Target, the CRISPR-associated endoribonuclease Cas2 from Chloroflexota: MVAGQFVVVAYDVPDDRRRERLHKALLNYGTPVQYSLFECLADEEELKRMKKQVQRIIKPRLDHVRYYYLCKACVKRIESTLGPEVAHEVEVLVV

Starting nanobody (numbered sequentially, not by an antibody scheme): QVQLQESGGGLVQPGGSLRLSCAASGLTSDWQSMSWYRQAPGKERELVATTGLRGGSTQYADSVKGRFTISRDNAKNTVSLQMNSLKPEDTAVYYCNLFNVDDDDFEDYWGQGTQVTVSS

The predicted pose of the binder on its target:
Amino acid sequence: MVAGQFVVVAYDVPDDRRRERLHKALLNYGTPVQYSLFECLADEEELKRMKKQVQRIIKPRLDHVRYYYLCKACVKRIESTLGPEVAHEVEVLVV
Amino acid sequence: QVQLQESGGGLVQPGGSLRLSCAASGLTSDWQSMSWYRQAPGKERELVATTGLRGGSTQYADSVKGRFTISRDNAKNTVSLQMNSLKPEDTAVYYCNLFNVDDDDFEDYWGQGTQVTVSS
Repeated sequence: MVAGQFVVVAYDVPDDRRRERLHKALLNYGTPVQYSLFECLADEEELKRMKKQVQRIIKPRLDHVRYYYLCKACVKRIESTLGPEVAHEVEVLVV
Repeated sequence: QVQLQESGGGLVQPGGSLRLSCAASGLTSDWQSMSWYRQAPGKERELVATTGLRGGSTQYADSVKGRFTISRDNAKNTVSLQMNSLKPEDTAVYYCNLFNVDDDDFEDYWGQGTQVTVSS
């Protein structure tokens, strides 16, 4: 049984250093699909860890992060003009 | 504590290839991202390629996509950058970066850099 949750992480982080750190941290959980947008697959414990790491990187008065939790039916309906890549499967082919 | 050692830089003709390697020591956890940056004279340091712990998620600068491949050997704590079809614009000092995201060590670490020169 798959325990993972599909979560889209969108962020607005003006500072270059914090934005790079956030990007690098999120690569442990998902794939960057657009500017400042990640598609992540994580179970409940991984999500807690991810959010803790995000909280340590951002400055709440300056930075904004949104989490969109998608159900399996909604994930199946994702469309892109360039052929979106689901975080889990895409990076297996790039070595 | 954490130490990074780059190798593999040098002089190469346009169209040639180089493989950079970075060995990490002193690691206390598995929660980190490893990256290659570069800095050309008079320019800001830029991210070239990065990879996370799971090995499946990578990101490349647009200028190197299709030519460079980052790879990571977790057993040896080594990250490599295979650089193909090199151009004069790739000339820079290349730096290895490790970003720990562990609760006890939340810091960036940098190597000393290795020079890559692409010139005919």

All structures and binding outcomes here came from modelling, and none was measured.

## Mutant 1

Q32N+G52S+S57N was made from the starting design. Q32 (CDR1) grazed target N28; in CDR2, G52 grazed target L27 and N28, while S57 rested on L27 and hydrogen-bonded to the G30 backbone. Following these substitutions, predicted binding was enhanced, and the mutant became the reference. N32 remained peripheral, but S52 settled against target L27 and N28, and both S52 and N57 hydrogen-bonded to the L27 backbone. Small polar groups probably suited this exposed main chain.

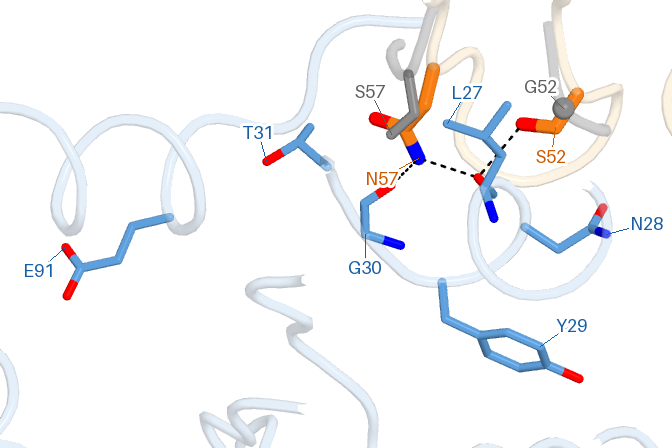
S57N and G52S near target L27, N28 and G30, with old side chains gray, new ones orange and target residues blue. These views use one predicted model apiece and draw its polar contacts as dashes; some don't hold up in repeat predictions, and the text doesn't count them.

## Mutant 2

In S35Q+V101I+F106I, the original S35 (CDR1) skimmed target K24; in CDR3, V101 touched target A25 and Q53, and F106 lay on Q53, R56 and I57. For this mutant, predicted binding strength shrank. Q35 reached target K24, but I101 traded A25 for I57, and I106 lost Q53. The reshaped side chains may have fitted the target's helices less closely.

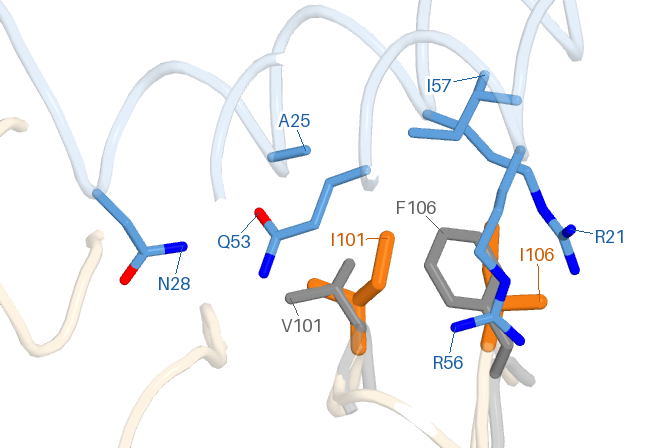
F106I and V101I near target A25, Q53, R56 and I57.

## Mutant 3

N57T+F99W+D108K replaced N57, bonded to the target's backbone, and two CDR3 residues: F99, against target R21, K24 and I57, and D108, salt-bridged to R17, R21 and K24. Modelled affinity appeared far lower than the reference's. The pose shifted, T57 lost the backbone bonds, W99 touched only target K24 and A25, and K108 held no lasting contact. Placing lysine before a basic patch was a plausible cause.

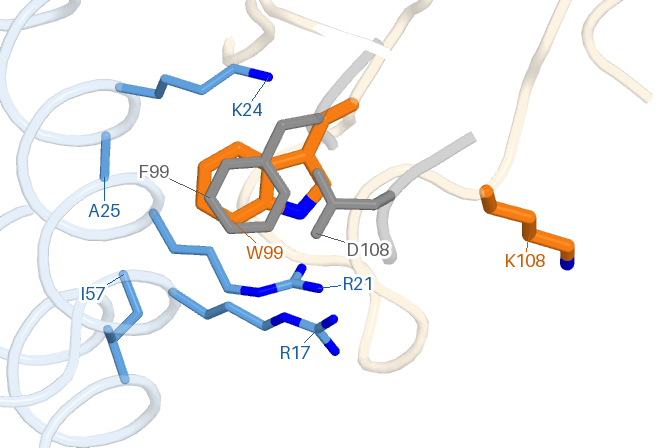
F99W and D108K near target R17, R21 and K24.

## Mutant 4

S33T+T58P altered S33 (CDR1), which touched target K24 and hydrogen-bonded to its backbone, and T58 (CDR2), which brushed target L27. What the pair did was boost predicted binding, making this the reference. T33 kept the K24 contacts and added a hydrogen bond to target N28; P58 stayed off the target, and binder N57 lost its backbone bonds. Threonine's methyl may have oriented its hydroxyl, or proline may have stiffened the loop.

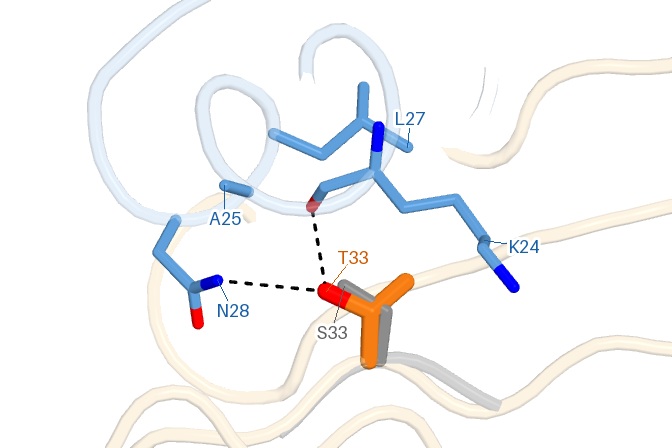
S33T near target K24 and N28.

## Mutant 5

In W31Y+G55I+D102N, the original W31 (CDR1) lay against target N28, Y29 and R49, G55 (CDR2) grazed L27 and N28, and D102 (CDR3) grazed R56. After the change, computed binding was enhanced, and this became the reference. Y31 kept tryptophan's partners, reached target Q53 and hydrogen-bonded to R49. I55 covered target L27, N28 and Y29, N102 stayed marginal, and binder N57 regained its bond to the target G30 backbone. The added hydroxyl and nonpolar surface could both have helped.

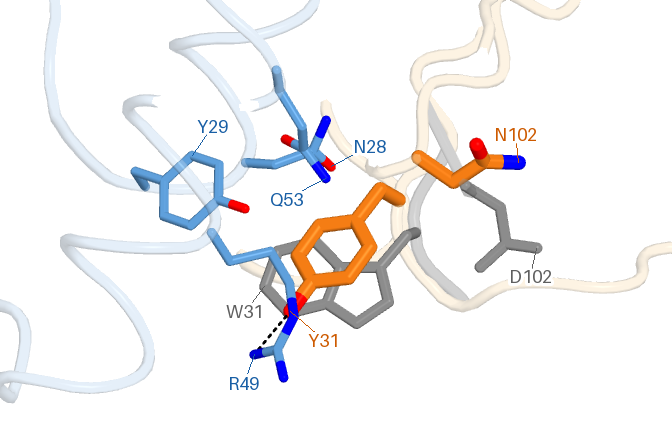
W31Y and D102N, with target N28, Y29, R49 and Q53.

## Mutant 6

G56S+D104E changed G56 (CDR2) and D104 (CDR3), in slight contact with target L27 and R56, respectively. Predicted binding strength persisted at about the same level, and the reference stayed. S56 only brushed target L93, while E104 hydrogen-bonded to target R56 through its main chain. Neither side chain seemed to contribute much.

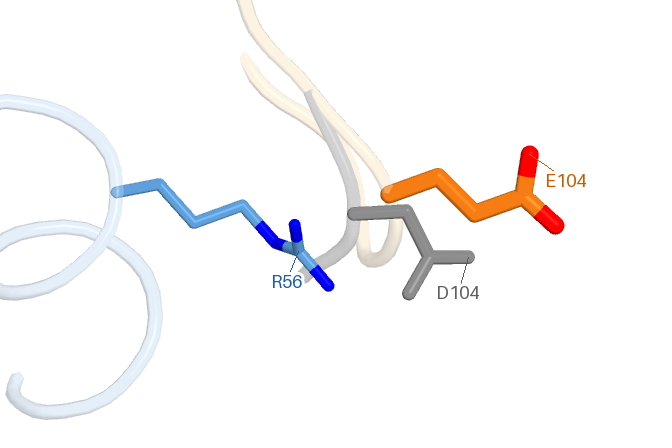
D104E near target R56.

## Mutant 7

Y31I+N32D+F106V replaced Y31, bonded to target R49; N32, at the edge of target N28; and F106, which in this reference lay on target R21, R56 and I57. The mutant's predicted affinity seemed lower than the reference's. D32 and V106 kept the same partners, but I31 lost target Y29, Q53 and the R49 hydrogen bond. Isoleucine probably could not match tyrosine's reach, though the smaller V106 may also have mattered.

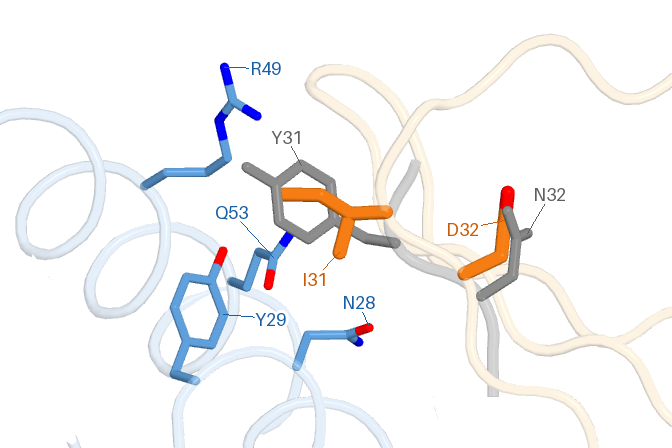
Y31I and N32D near target N28, Y29, R49 and Q53.

## Mutant 8

D30E+F99L changed D30 (CDR1), loosely beside target N28, and F99, now spanning target R21, K24, A25 and I57. The net effect was to reduce predicted binding. E30 remained peripheral, whereas L99 kept only target K24. A flat ring likely covered this patch, including the aliphatic stems of arginine and lysine, better than leucine.

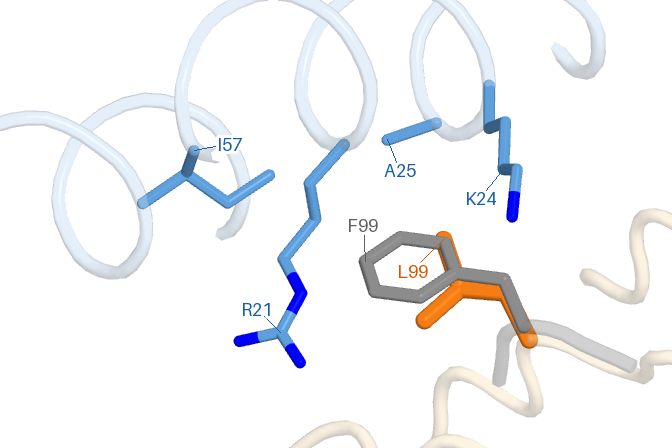
F99L near target R21, K24, A25 and I57.

## Mutant 9

Y31W+S52H+V101I altered Y31, at target Y29 and R49; S52, now hydrogen-bonded to target N28; and V101, on target A25 and Q53. Following these substitutions, predicted binding was greatly reduced. No reliable complex emerged, so contacts could not be read. W31 and I101 had each appeared in docked designs, which cast suspicion on histidine's bulk at 52.

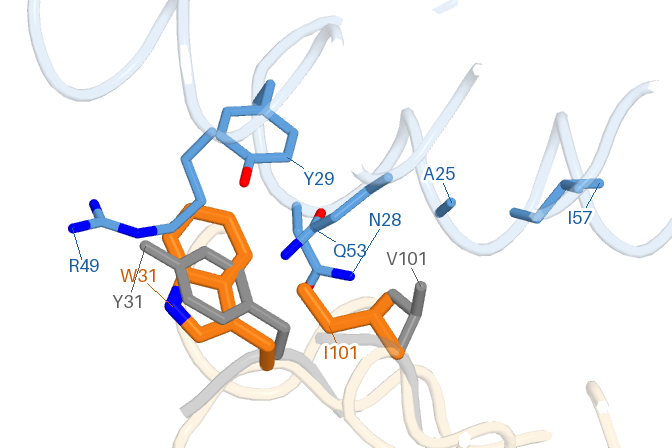
Y31W and V101I overlaid on the reference pose, near target A25, Y29, R49 and Q53.

## Mutant 10

Y31H+S35D+N102S replaced Y31, anchored at target R49, along with S35 and N102, which skimmed target K24 and Q53/R56, respectively. For this mutant, modelled binding strength shrank sharply. H31 hydrogen-bonded to target Y29 instead of R49, D35 salt-bridged to K24, and the S102 backbone bonded to R56. Binder T33, however, lost its hydrogen bonds to target K24 and N28, suggesting that the new interactions came at the cost of CDR1's fit.

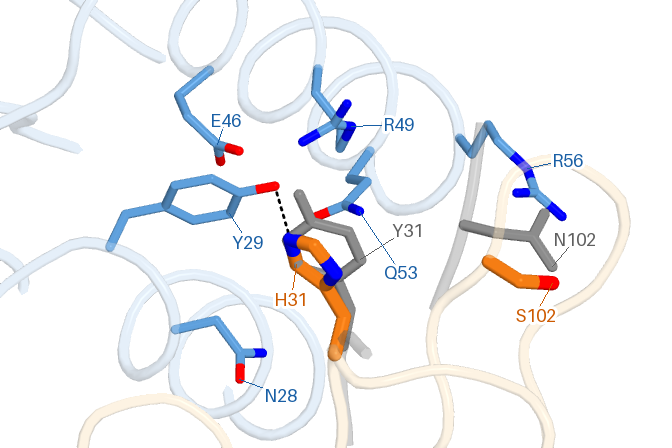
Y31H and N102S near target Y29, R49 and R56.

## Mutant 11

F99N+D103Q changed F99, spread between target R21 and I57, and D103 (CDR3), which touched target K52 and bonded to R56 through its backbone. Computed affinity appeared lower than the reference's. N99 made only a hydrogen bond to target K24, and Q103 kept the R56 bond but lost K52. One polar contact was probably poor compensation for the ring's buried surface.

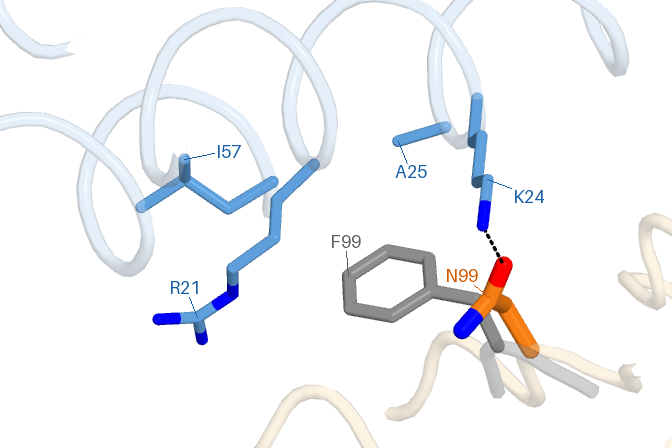
F99N near target R21, K24, A25 and I57.

## Mutant 12

In N57H+N97Q+V101Y, the original N57 hydrogen-bonded to target T31 and the L27 and G30 backbone, N97 (CDR3) bonded to K24, and V101 touched A25 and Q53. Together, the substitutions left predicted binding essentially as it was, and were not kept. H57 retained the T31 bond and lay along target G30 to P32, Q97 still bonded to K24, and Y101 touched Q53. New salt bridges from binder D104 and D105 to target K52 and R56 may have offset the losses.

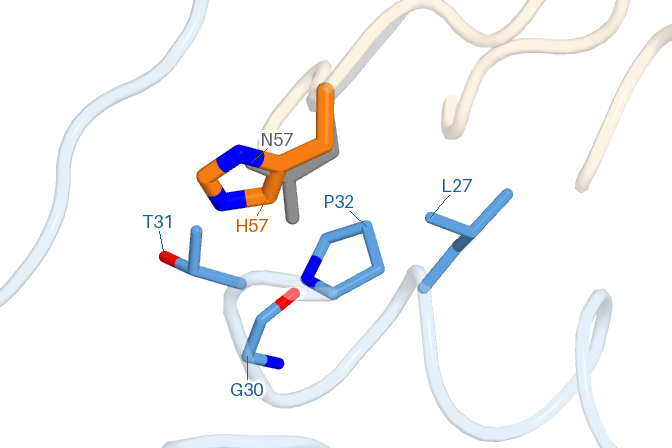
N57H near target L27, G30, T31 and P32.

## Mutant 13

Y31L+S52V+R54H replaced Y31 and S52, hydrogen-bonded to target R49 and N28, respectively, and R54 (CDR2), which bonded to the N28 backbone and salt-bridged to target E46. With these changes, predicted binding was reduced. L31 touched only target N28 and R49, V52 fitted against L27 and N28 without a hydrogen bond, and H54 disengaged. Every substitution removed polar bonding, so the cost may have been shared.

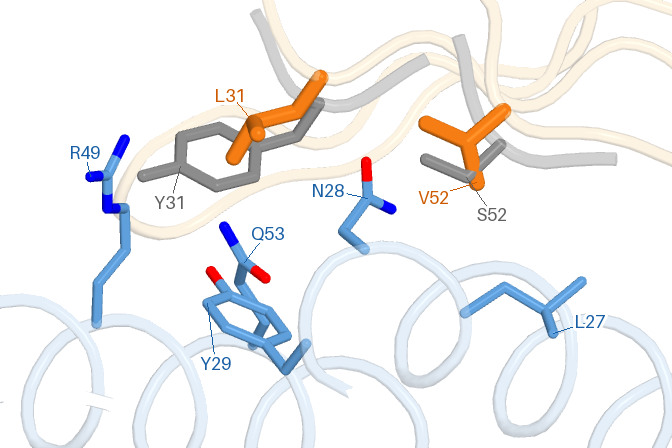
Y31L and S52V near target L27, N28, Y29 and R49.

## Mutant 14

S52K+D104N altered S52, tucked against target L27 and N28, and D104, on the fringe of target R56. The expected strength of binding fell steeply. The model gave no dependable placement. Position 104 had tolerated glutamate, so a long, charged lysine in serine's small space was the likelier problem.

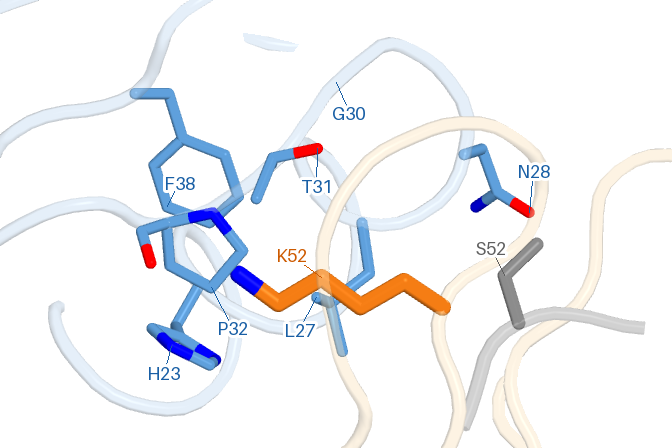
S52K overlaid on the reference pose, near target L27, N28 and G30.

## Mutant 15

R54Y+N57L+N97W changed R54, paired with target E46; N57, bonded to target L27, G30 and T31; and N97, bonded to target K24. Predicted affinity seemed far below the reference's. The binding mode was left uncertain. Larger or greasier side chains probably suited these polar sites poorly, but no single one could be blamed.

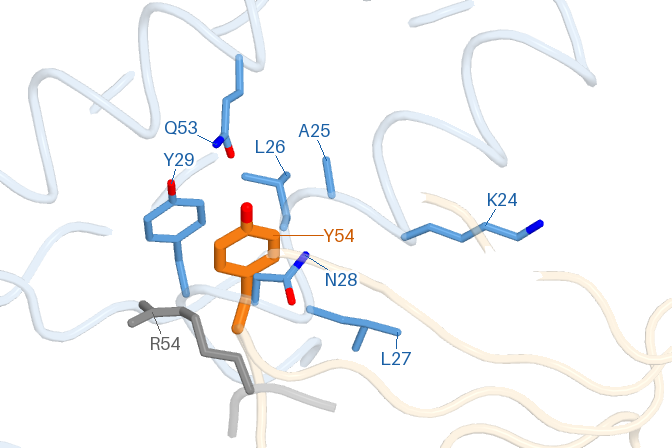
R54Y overlaid on the reference pose, near target L27, N28 and Y29.

## Mutant 16

F99Y+V101F+D104G replaced F99, on target R21, K24, A25 and I57; V101, on A25 and Q53; and D104, just reaching R56. Overall, this left modelled binding about where it was, and the reference stood. Y99 touched target R21 and K24 and hydrogen-bonded to R21, F101 spread over K24, A25, Q53 and I57, and the G104 backbone bonded to R56. Binder D108 lost its salt bridges, perhaps cancelling those gains.

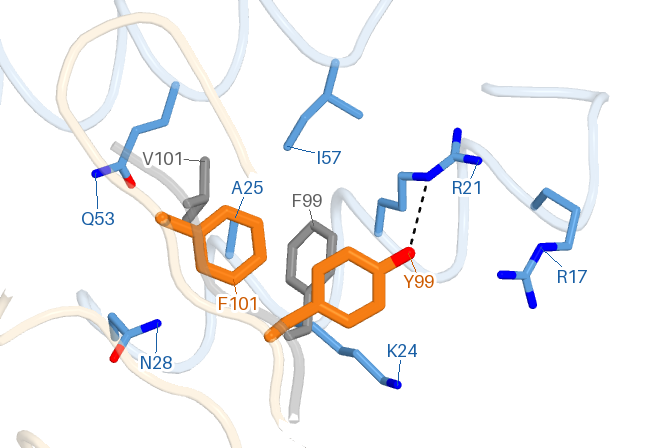
V101F and F99Y near target R21, K24, A25 and I57.

## Mutant 17

T50F+S52Y+D103Y put aromatics in place of T50 (CDR2), on target L27; S52, on L27 and N28; and D103, at K52 and R56. Following this change, predicted binding was greatly reduced. No trustworthy arrangement was found. Crowding around target L27 was plausible, consistent with the other large residues at 52.

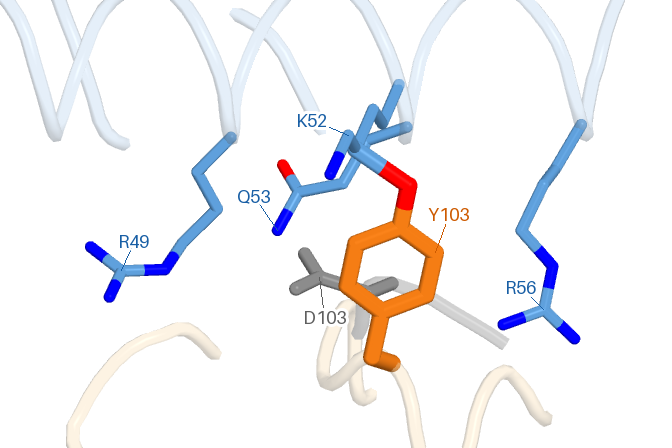
D103Y near target K52 and R56.

## Mutant 18

D30Y+Y31V+D103N altered D30, near target N28; Y31, spanning N28, Y29, R49 and Q53; and D103, against K52 and R56. For this mutant, computed binding strength shrank. Y30 formed no stable contact, V31 kept only target N28, and N103 merely grazed R56. Tyrosine at 30 apparently could not stand in for tyrosine at 31.

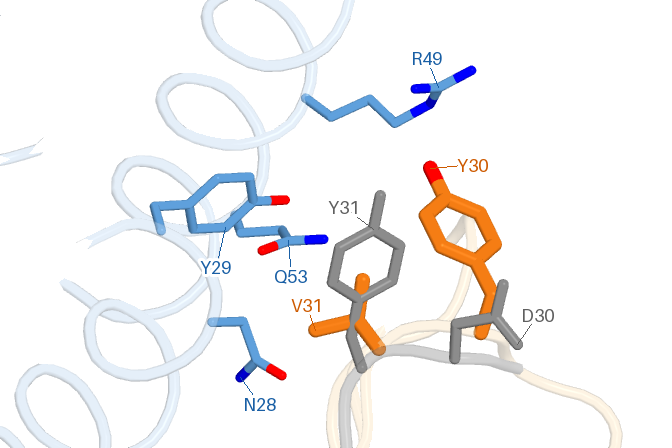
Y31V and D30Y near target N28, Y29, R49 and Q53.

## Mutant 19

S52N+F99S+D108I replaced S52, bonded to target N28; F99, covering the patch around target K24; and D108, salt-bridged to target R21 and K24. Modelled affinity appeared far lower than the reference's. The nanobody could not be placed with confidence. Losing both the ring and the charge facing the basic patch probably hurt, as might enlarging residue 52.

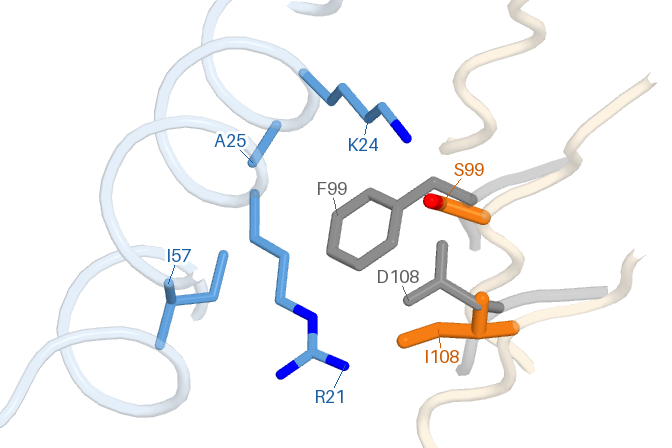
D108I and F99S overlaid on the reference pose, near target R21, K24 and I57.

## What the predictions favor

Mutant 5 was the best overall, carrying W31Y+Q32N+S33T+G52S+G55I+S57N+T58P+D102N. Its interface was confidently modelled, and its predicted binding was far better than the starting design's.

Final sequence: QVQLQESGGGLVQPGGSLRLSCAASGLTSDYNTMSWYRQAPGKERELVATTSLRIGNPQYADSVKGRFTISRDNAKNTVSLQMNSLKPEDTAVYYCNLFNVNDDDFEDYWGQGTQVTVSS

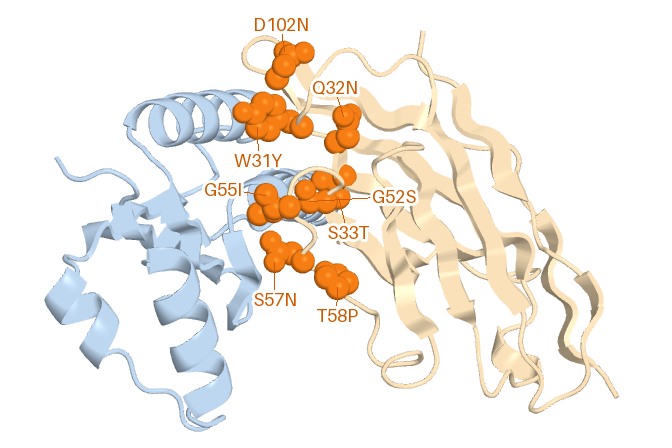
The final complex, with the target pale blue, the binder pale orange and side chains differing from the start as orange spheres.

Substitutions always came in groups, so preferences at single positions are inferences. Around target L27 to T31, the predictions favored small hydrogen-bonding residues at binder positions 33 and 52, a polar residue at 57, and nonpolar cover from I55. Tyrosine at 31 best spanned target N28, Y29, R49 and Q53, with binder R54 pairing with target E46 nearby.

The target's basic, helical face favored aromatic rings at binder 99 and 106 and an acid at 108, while binder Y37 and N97 hydrogen-bonded to target K24, and D103 met K52 and R56. Binder positions 56 and 104 looked permissive, and 101 accepted aromatics without net gain.

The predictions argued against anything larger than serine at binder 52, aliphatic residues at 31, loss of the ring at 99, and positive or nonpolar residues at 108. They also disfavored adding a salt bridge at the expense of established hydrogen bonds.